Engineer: The starting design is a 65-residue minibinder against a bacterial H-type lectin domain-containing protein. How does it sit?

Target: MVSLGGVWGNHAGGWVELVSRIETGSKSIMFGGSNVYAYTISFGREFTSPPVVVASMGTAAGGTTQIDVKAYNITTKDFGLAFITNDGSKPNGVPAIANWIAVG

Starting binder: SKKEEEIRSIIRLIKIAIRILIQEVKVFISAKGNPKIKKSAKNKIKIAMKVLRLLLRRLERLLSQ

A model of the two together, with the target as the first chain:
């Protein structure tokens, strides 16, 4: 996981520039006979307000199954990350990796 | 140095943003007239592009200091 926290500035008298806080990470899973796997991903530090999160499949899973990745229920502390087969298939022993970015 | 470490971190983030962008462009092209999938990919592309622009501006500022 790589994160770039917001730079709030050490400028005397307050903040000179607000830089959006960015966190990123990866989630690796192995499908084991279900068409959906869902996880809670916690941010390294709580955001001031719920960030915008985008998640996408990284490394191709086994080369055979179309897997979608969705971020949902995004809060200041965490978000849900789901791996879903597009066709309802239930792969077994198929790896999947998702990359995600959160911008607050 | 602290500046060099921040530059390395930004480069890692740029790589991740580019990886997401490339993947979602592939999804957009391959959606074959599925409007829900195309719309989702387009939105993810938009966000990844926004993140990339922010990271590049940050990098530019660090290099000019």
């Amino acid at each position: 996981m790589v994160s770039l926290g917001g730079v709030w500035g050490n400028h005397a008298g307050g903040w000179v520039e607000l830089v959006s806080r960015i966190e990123t990470g990866s989630k690796s899973i192995m499908f084991g006979g279900s068409n959906v796997y869902a996880y809670t991903i916690s941010f390294g530090r709580e955001f001031t307000s719920p960030p915008v999160v985008v998640a996408s499949m990284g490394t191709a899973a086994g080369g055979t199954t179309q897997i979608d990745v969705k971020a949902y229920n995004i809060t200041t502390k965490d978000f849900g990350l789901a791996f879903i087969t597009n066709d309802g298939s239930k792969p077994n022993g198929v790896p999947a990796i998702a990359n995600w970015i959160a911008v607050g | 140095s602290k500046k060099e470490e921040e530059i390395r971190s930004i480069i890692r983030l740029i790589k991740i943003a580019i990886r997401i962008l490339i993947q979602e462009v592939k999804v957009f092209i391959s959606a074959k007239g599925n409007p829900k999938i195309k719309k989702s990919a387009k939105n993810k592309i938009k966000i990844a592009m926004k993140v990339l622009r922010l990271l590049l501006r940050r990098l530019e500022r660090l290099l000019s200091q």

Analyst: Two helices lie against a largely β-stranded surface. On the first, Leu13, Ile16 and Ile20 cover target residues including Ile22, Thr24 and Ile101, while Glu24 hydrogen-bonds to target Ser56. On the second, Ile47, Val51 and Leu55 meet hydrophobic side chains, and Lys44 and Arg61 form salt bridges with target Asp68 and Glu17. All structures and binding effects here are inferred by computation, not observed.

Engineer: Classify the binder's Arg19→Leu with Gln23→Pro: affinity-enhancing, affinity-reducing or neutral?

Analyst: Affinity-reducing, by prediction. Leu19 gains contact with target Asn99, but Pro23 only grazes target Met57, where glutamine rested. The binder shifts, losing the Lys44 salt bridge and some packing on target Ile101. Proline may disturb the helix, though its effect isn't isolated. The starting design remains the incumbent, our best so far.

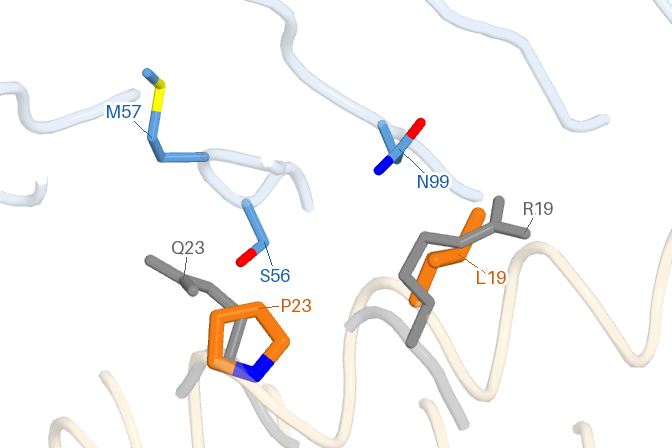
Gln23→Pro and Arg19→Leu near target Ser56, Met57 and Asn99, with old side chains gray, new ones orange and target residues blue. In every panel, a dashed line is a polar contact in that particular model; the discussion ignores those that don't recur across predictions.

Engineer: I wonder whether Gln23→Asn with Lys50→Leu makes a weaker binder.

Analyst: Stronger, the prediction says, so this becomes the incumbent. The shorter Asn23 amide replaces simple packing with hydrogen bonds to target Ser56 and the Met57 backbone. Binder position 50 has no steady contact either way, so Asn23 is the likelier contributor. The pose also moves, settling Arg19 against target Asn99 and costing Lys44 its salt bridge.

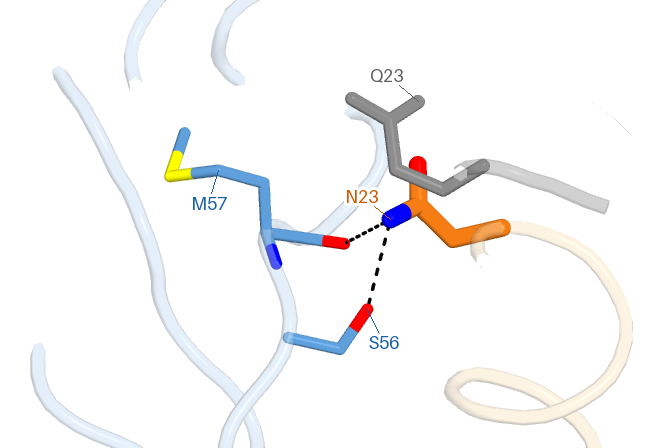
Gln23→Asn beside target Ser56 and Met57.

Engineer: Is Ile20→Ala going to bind worse?

Analyst: Yes, far worse in the prediction, with no reliable placement on the target. Ile20 nestles among target Ser56, Asn99, Trp100 and Ile101, and a methyl group probably leaves that space underfilled.

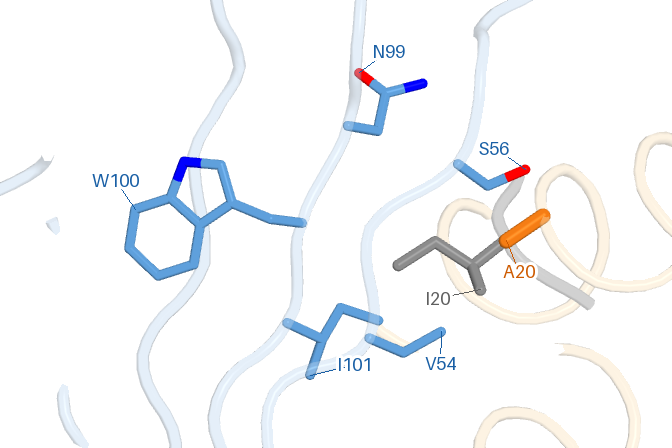
Ile20→Ala amid target Ser56, Asn99, Trp100 and Ile101.

Engineer: Say whether Arg19→Asn hurts or helps.

Analyst: It is predicted to hurt. Asn19 hardly reaches target Asn99, which arginine lay against. Elsewhere, Asn23 loses its bond to the target's Met57 backbone, and Leu55 leaves target Ile22.

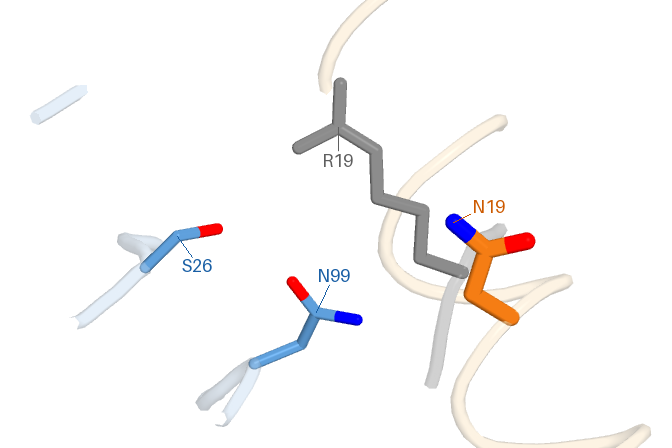
Arg19→Asn near target Ser26 and Asn99.

Engineer: Imagine the incumbent with only Arg19→Ser. How would affinity compare?

Analyst: Predicted affinity is roughly unchanged, and the incumbent stays. Serine also scarcely meets target Asn99, but the other contacts survive. That suggests the Asn99 contact is dispensable, and that asparagine's cost came from the losses elsewhere.

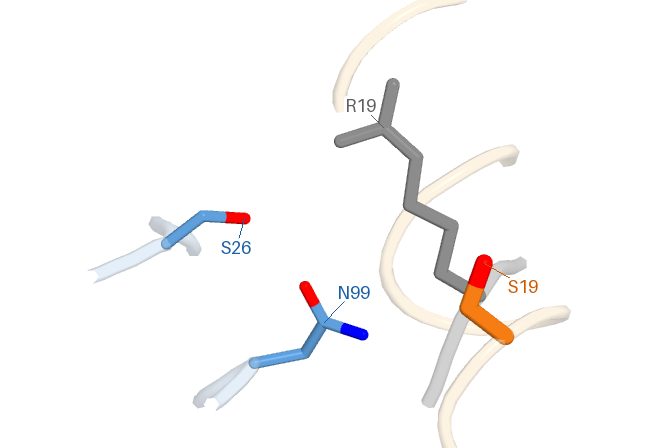
Arg19→Ser near target Ser26 and Asn99.

Engineer: How would you classify Glu24→Gln with Val51→Ile?

Analyst: As affinity-reducing in the model. Gln24 keeps the hydrogen bond to target Ser56, while Ile51 trades target Ile22 for Val103. The binder shifts, gaining some contacts but pulling Ile20 off target Trp100 and Arg19 off Asn99. Either substitution could be responsible.

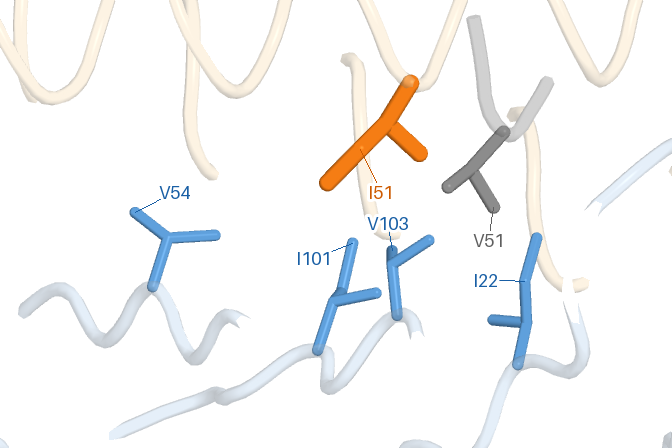
Val51→Ile among target Ile22, Ile101 and Val103.

Engineer: Might Lys44→Phe with Arg61→Gln weaken binding?

Analyst: Yes, greatly, by prediction, and no credible pose emerges. Phenylalanine cannot donate Lys44's hydrogen bond to the target's Ala55 backbone, and glutamine lacks the charge Arg61 paired with target Glu17. The two losses can't be separated here.

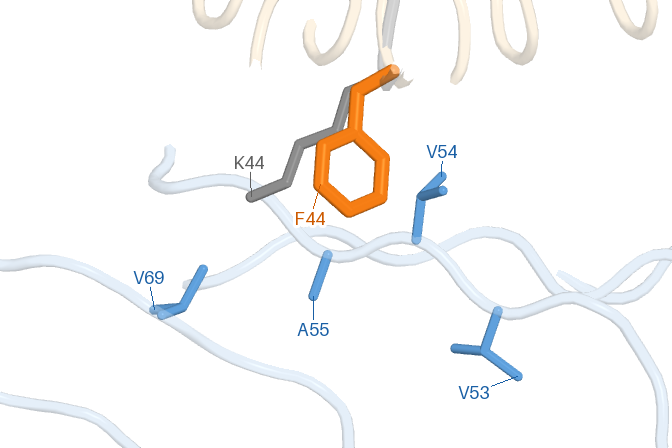
Lys44→Phe laid onto the earlier design's pose, near target Val54, Ala55 and Val69.

Engineer: Will Glu24→Val bind worse?

Analyst: Yes, much worse, the model says, and it finds no dependable pose. Glu24 both rests on target Ser56 and hydrogen-bonds to it. Valine is short, nonpolar and less suited to helices, so it plausibly cannot fill that role.

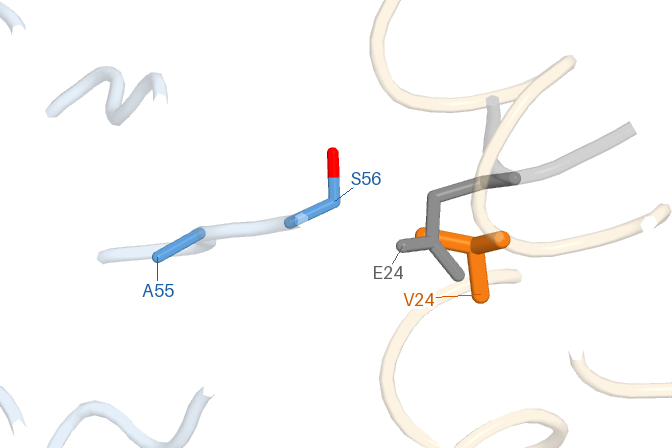
Glu24→Val beside target Ala55 and Ser56.

Engineer: Does Ile16→Thr with Leu54→Val hurt or help?

Analyst: It helps greatly in the prediction, making this the incumbent. Thr16 stays on target Thr24, as isoleucine did. Leu54 had no steady contact, but in the shifted pose the binder's Val54 meets target Val16, Val19 and Ile22. That new hydrophobic packing is a plausible cause, although the substitutions arrive together.

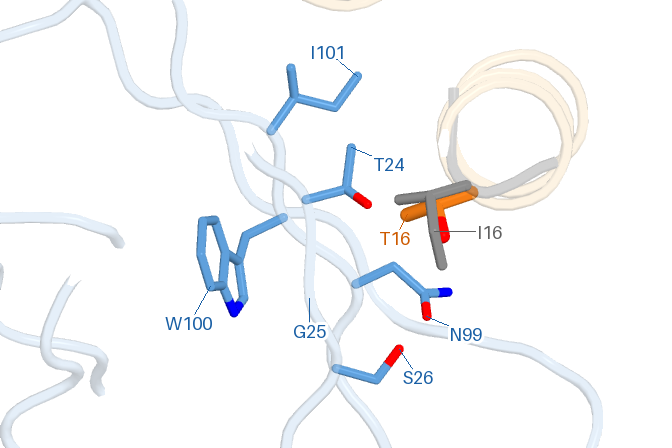
Ile16→Thr near target Thr24, Gly25 and Asn99.

Engineer: Suppose the only difference is the binder's Val54→Trp. How does affinity compare?

Analyst: Predicted affinity is far lower. Tryptophan reaches target Trp8 and keeps Ile22, but gives up Val16 and Val19 as the binder moves. The ring seems too bulky to sit where valine does.

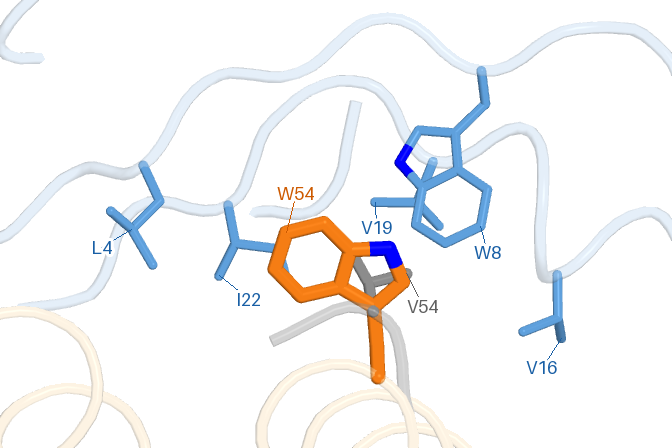
Binder Val54→Trp near target Trp8, Val16, Val19 and Ile22.

Engineer: Which class does Leu13→Gln fall into?

Analyst: Affinity-enhancing, as computed, and it becomes the incumbent. Glutamine keeps leucine's contact with target Thr24 and adds a hydrogen bond to the target's Ile22 backbone. Its amide likely satisfies a polar group on that strand, which leucine cannot do.

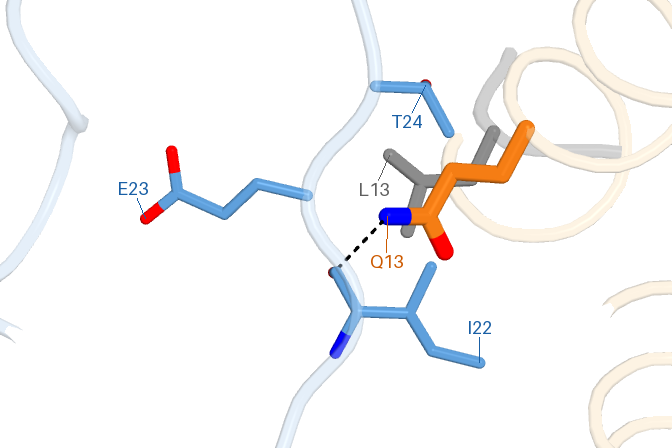
Leu13→Gln beside target Ile22, Glu23 and Thr24.

Engineer: Could you tell me whether Val51→Ile with Arg61→Gln gives a weaker binder?

Analyst: Yes, weaker by prediction. Ile51 keeps target Ile22 and Ile101 and adds Trp15 and Val103. Arg61 by now only brushes target Glu17, and glutamine makes no lasting contact. With packing gained and little lost, the contacts don't explain the decline.

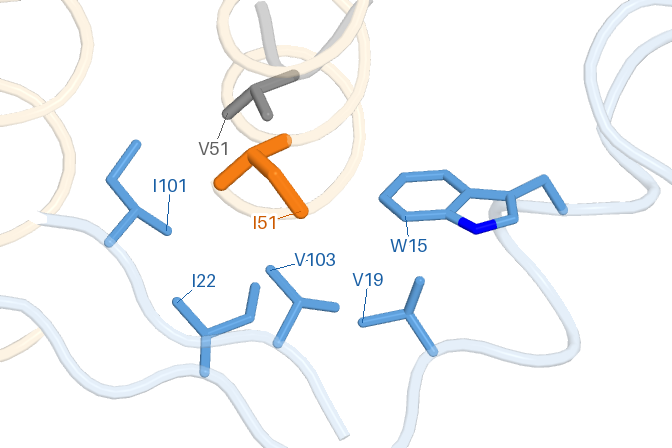
Val51→Ile among target Trp15, Ile22, Ile101 and Val103.

Engineer: Is Gln13→Tyr with Ile20→Gly going to bind worse?

Analyst: Yes, it is expected to bind far worse, and no convincing complex forms. Tyrosine replaces the amide that bonds to the target's Ile22 backbone, while glycine removes the side chain lying on target Trp100 and Ile101. Given the alanine result, Gly20 could suffice, so tyrosine's effect remains unknown.

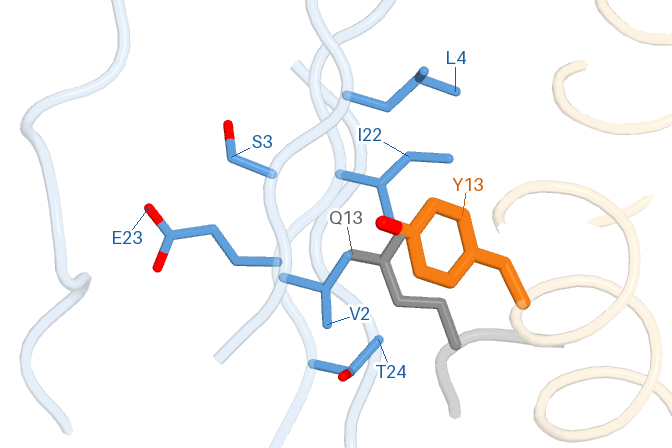
Gln13→Tyr near target Ile22, Glu23 and Thr24.

Engineer: Say whether Val51→Ile with Leu55→Asp hurts or helps.

Analyst: It hurts predicted binding. Ile51 adds target Val103, while Asp55 nearly loses target Ile22, where leucine packed. A carboxylate is a poor partner for that hydrophobic side chain. Ile51 has now appeared in several weaker designs, though never alone.

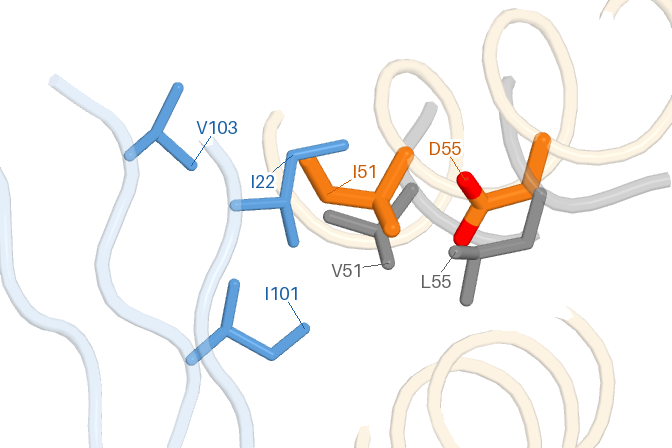
Val51→Ile and Leu55→Asp near target Ile22, Ile101 and Val103.

Engineer: Picture the incumbent with Arg19→Asn and Glu24→Phe. Where does affinity land?

Analyst: Far lower, as modelled. Phe24 spreads over target Val54, Ala55 and Ser56 but cannot keep glutamate's hydrogen bond. Asn23 also loses its bond to Ser56, and Lys44 its bond to the Ala55 backbone, so the ring may be disrupting this polar cluster. Asn19, again barely reaching target Asn99, may add to the cost.

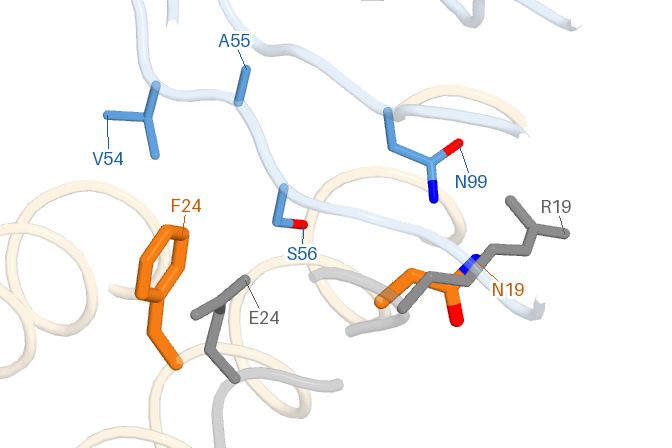
Glu24→Phe and Arg19→Asn near target Val54, Ala55, Ser56 and Asn99.

Engineer: Classify Val51→Lys with Arg57→Asn.

Analyst: Strongly affinity-reducing in the prediction, with no trustworthy pose. Val51 sits against target Ile22 and Ile101, where a charge would be costly to bury. Arg57 only skims the target loop around Trp15, making lysine the likelier cause.

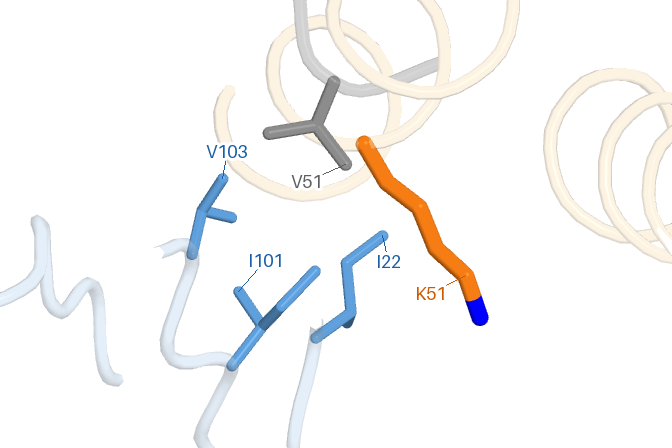
Val51→Lys among target Ile22, Ile101 and Val103.

Engineer: I'm wondering whether the binder's Ile20→Leu with Val54→Ala weakens it.

Analyst: Yes, a weaker binder is predicted. Leu20 keeps isoleucine's partners and adds target Val54 and Ala55. The binder's Ala54, however, loses target Val19 and only grazes Ile22. Underfilling that patch could explain the result, though leucine may contribute.

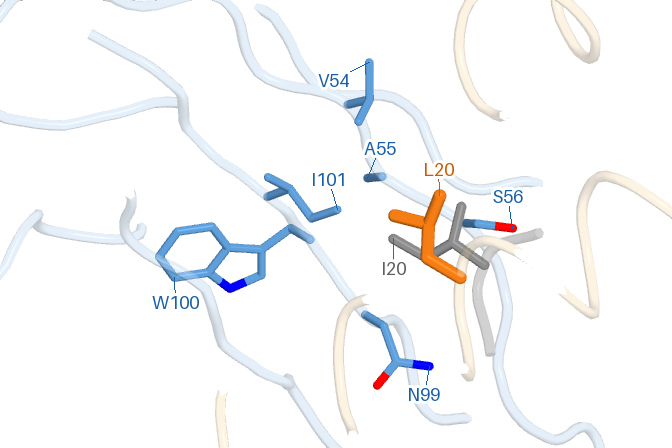
Ile20→Leu amid target Val54, Ser56, Asn99, Trp100 and Ile101.

Engineer: Will Thr16→Ile with Asn23→Arg bind worse?

Analyst: No, about equally by prediction, so the incumbent stands. Ile16 keeps target Thr24 and adds Gly25. Arg23 leans on target Met57 without asparagine's hydrogen bonds, and binder Arg58 loses a bond to the target's Val19 backbone. The substitutions may offset each other, or both positions may be tolerant.

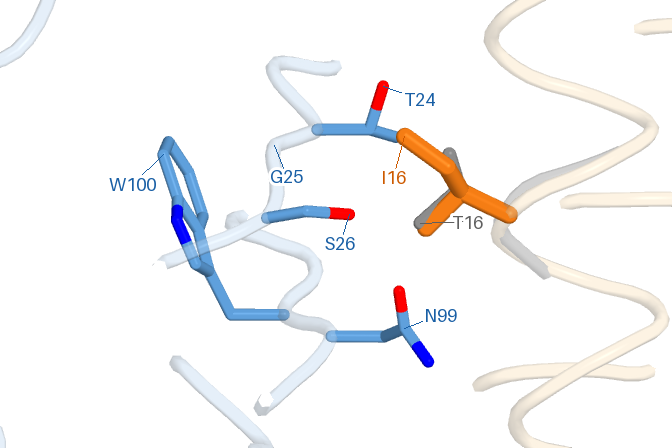
Thr16→Ile near target Thr24 and Gly25.

Engineer: Does Glu24→Arg with Leu55→Ala hurt or help?

Analyst: It hurts predicted binding severely. Arg24 still hydrogen-bonds to target Ser56, but reverses the charge there, and Ala55 in the binder no longer reaches target Ile22. Either could matter, and new packing by Gln13 and Leu50 doesn't compensate.

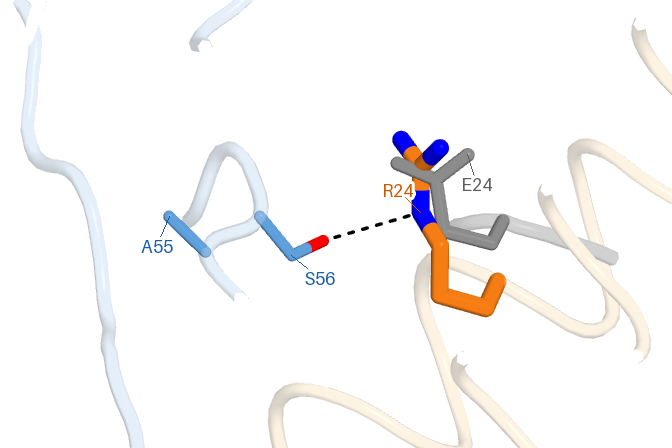
Glu24→Arg beside target Ala55 and Ser56.

Engineer: Which design is best overall?

Analyst: The one carrying Leu13→Gln, Ile16→Thr, Gln23→Asn, Lys50→Leu and Leu54→Val. It is predicted to bind far better than the start, with a confidently modelled interface.

Final binder: SKKEEEIRSIIRQIKTAIRILINEVKVFISAKGNPKIKKSAKNKIKIAMLVLRVLLRRLERLLSQ

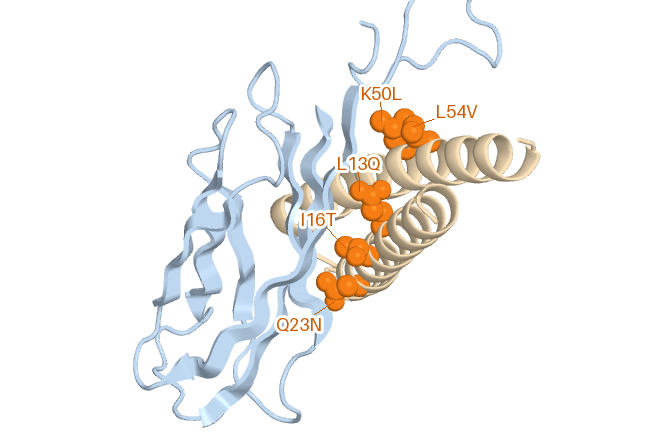
The final complex, with the target pale blue, the binder pale orange and side chains that differ from the start as orange spheres.

Engineer: What does this target want from a binder?

Analyst: The predictions favor closely fitted aliphatic side chains. Binder Ile20 fills the space by target Trp100 and Ile101, Ile47 rests on target Val54, and binder Val51, Val54 and Leu55 gather around target Ile22.

Around that core, they favor hydrogen bonding: Gln13 to the target's Ile22 backbone, Glu24 to Ser56, and Lys44 to the Ala55 backbone. Asn23 bonds to target Ser56 and Met57 but may be replaceable. Binder position 16 seems flexible, and 19 accepts serine, though asparagine fares worse.

They argue against shrinking binder position 20, placing tryptophan at 54, or making 24 hydrophobic. On less direct evidence from paired substitutions, they also disfavor charge at 51 or 55, alanine at 54 or 55, isoleucine at 51, and proline at 23. Extra contacts alone do not reliably improve predicted binding.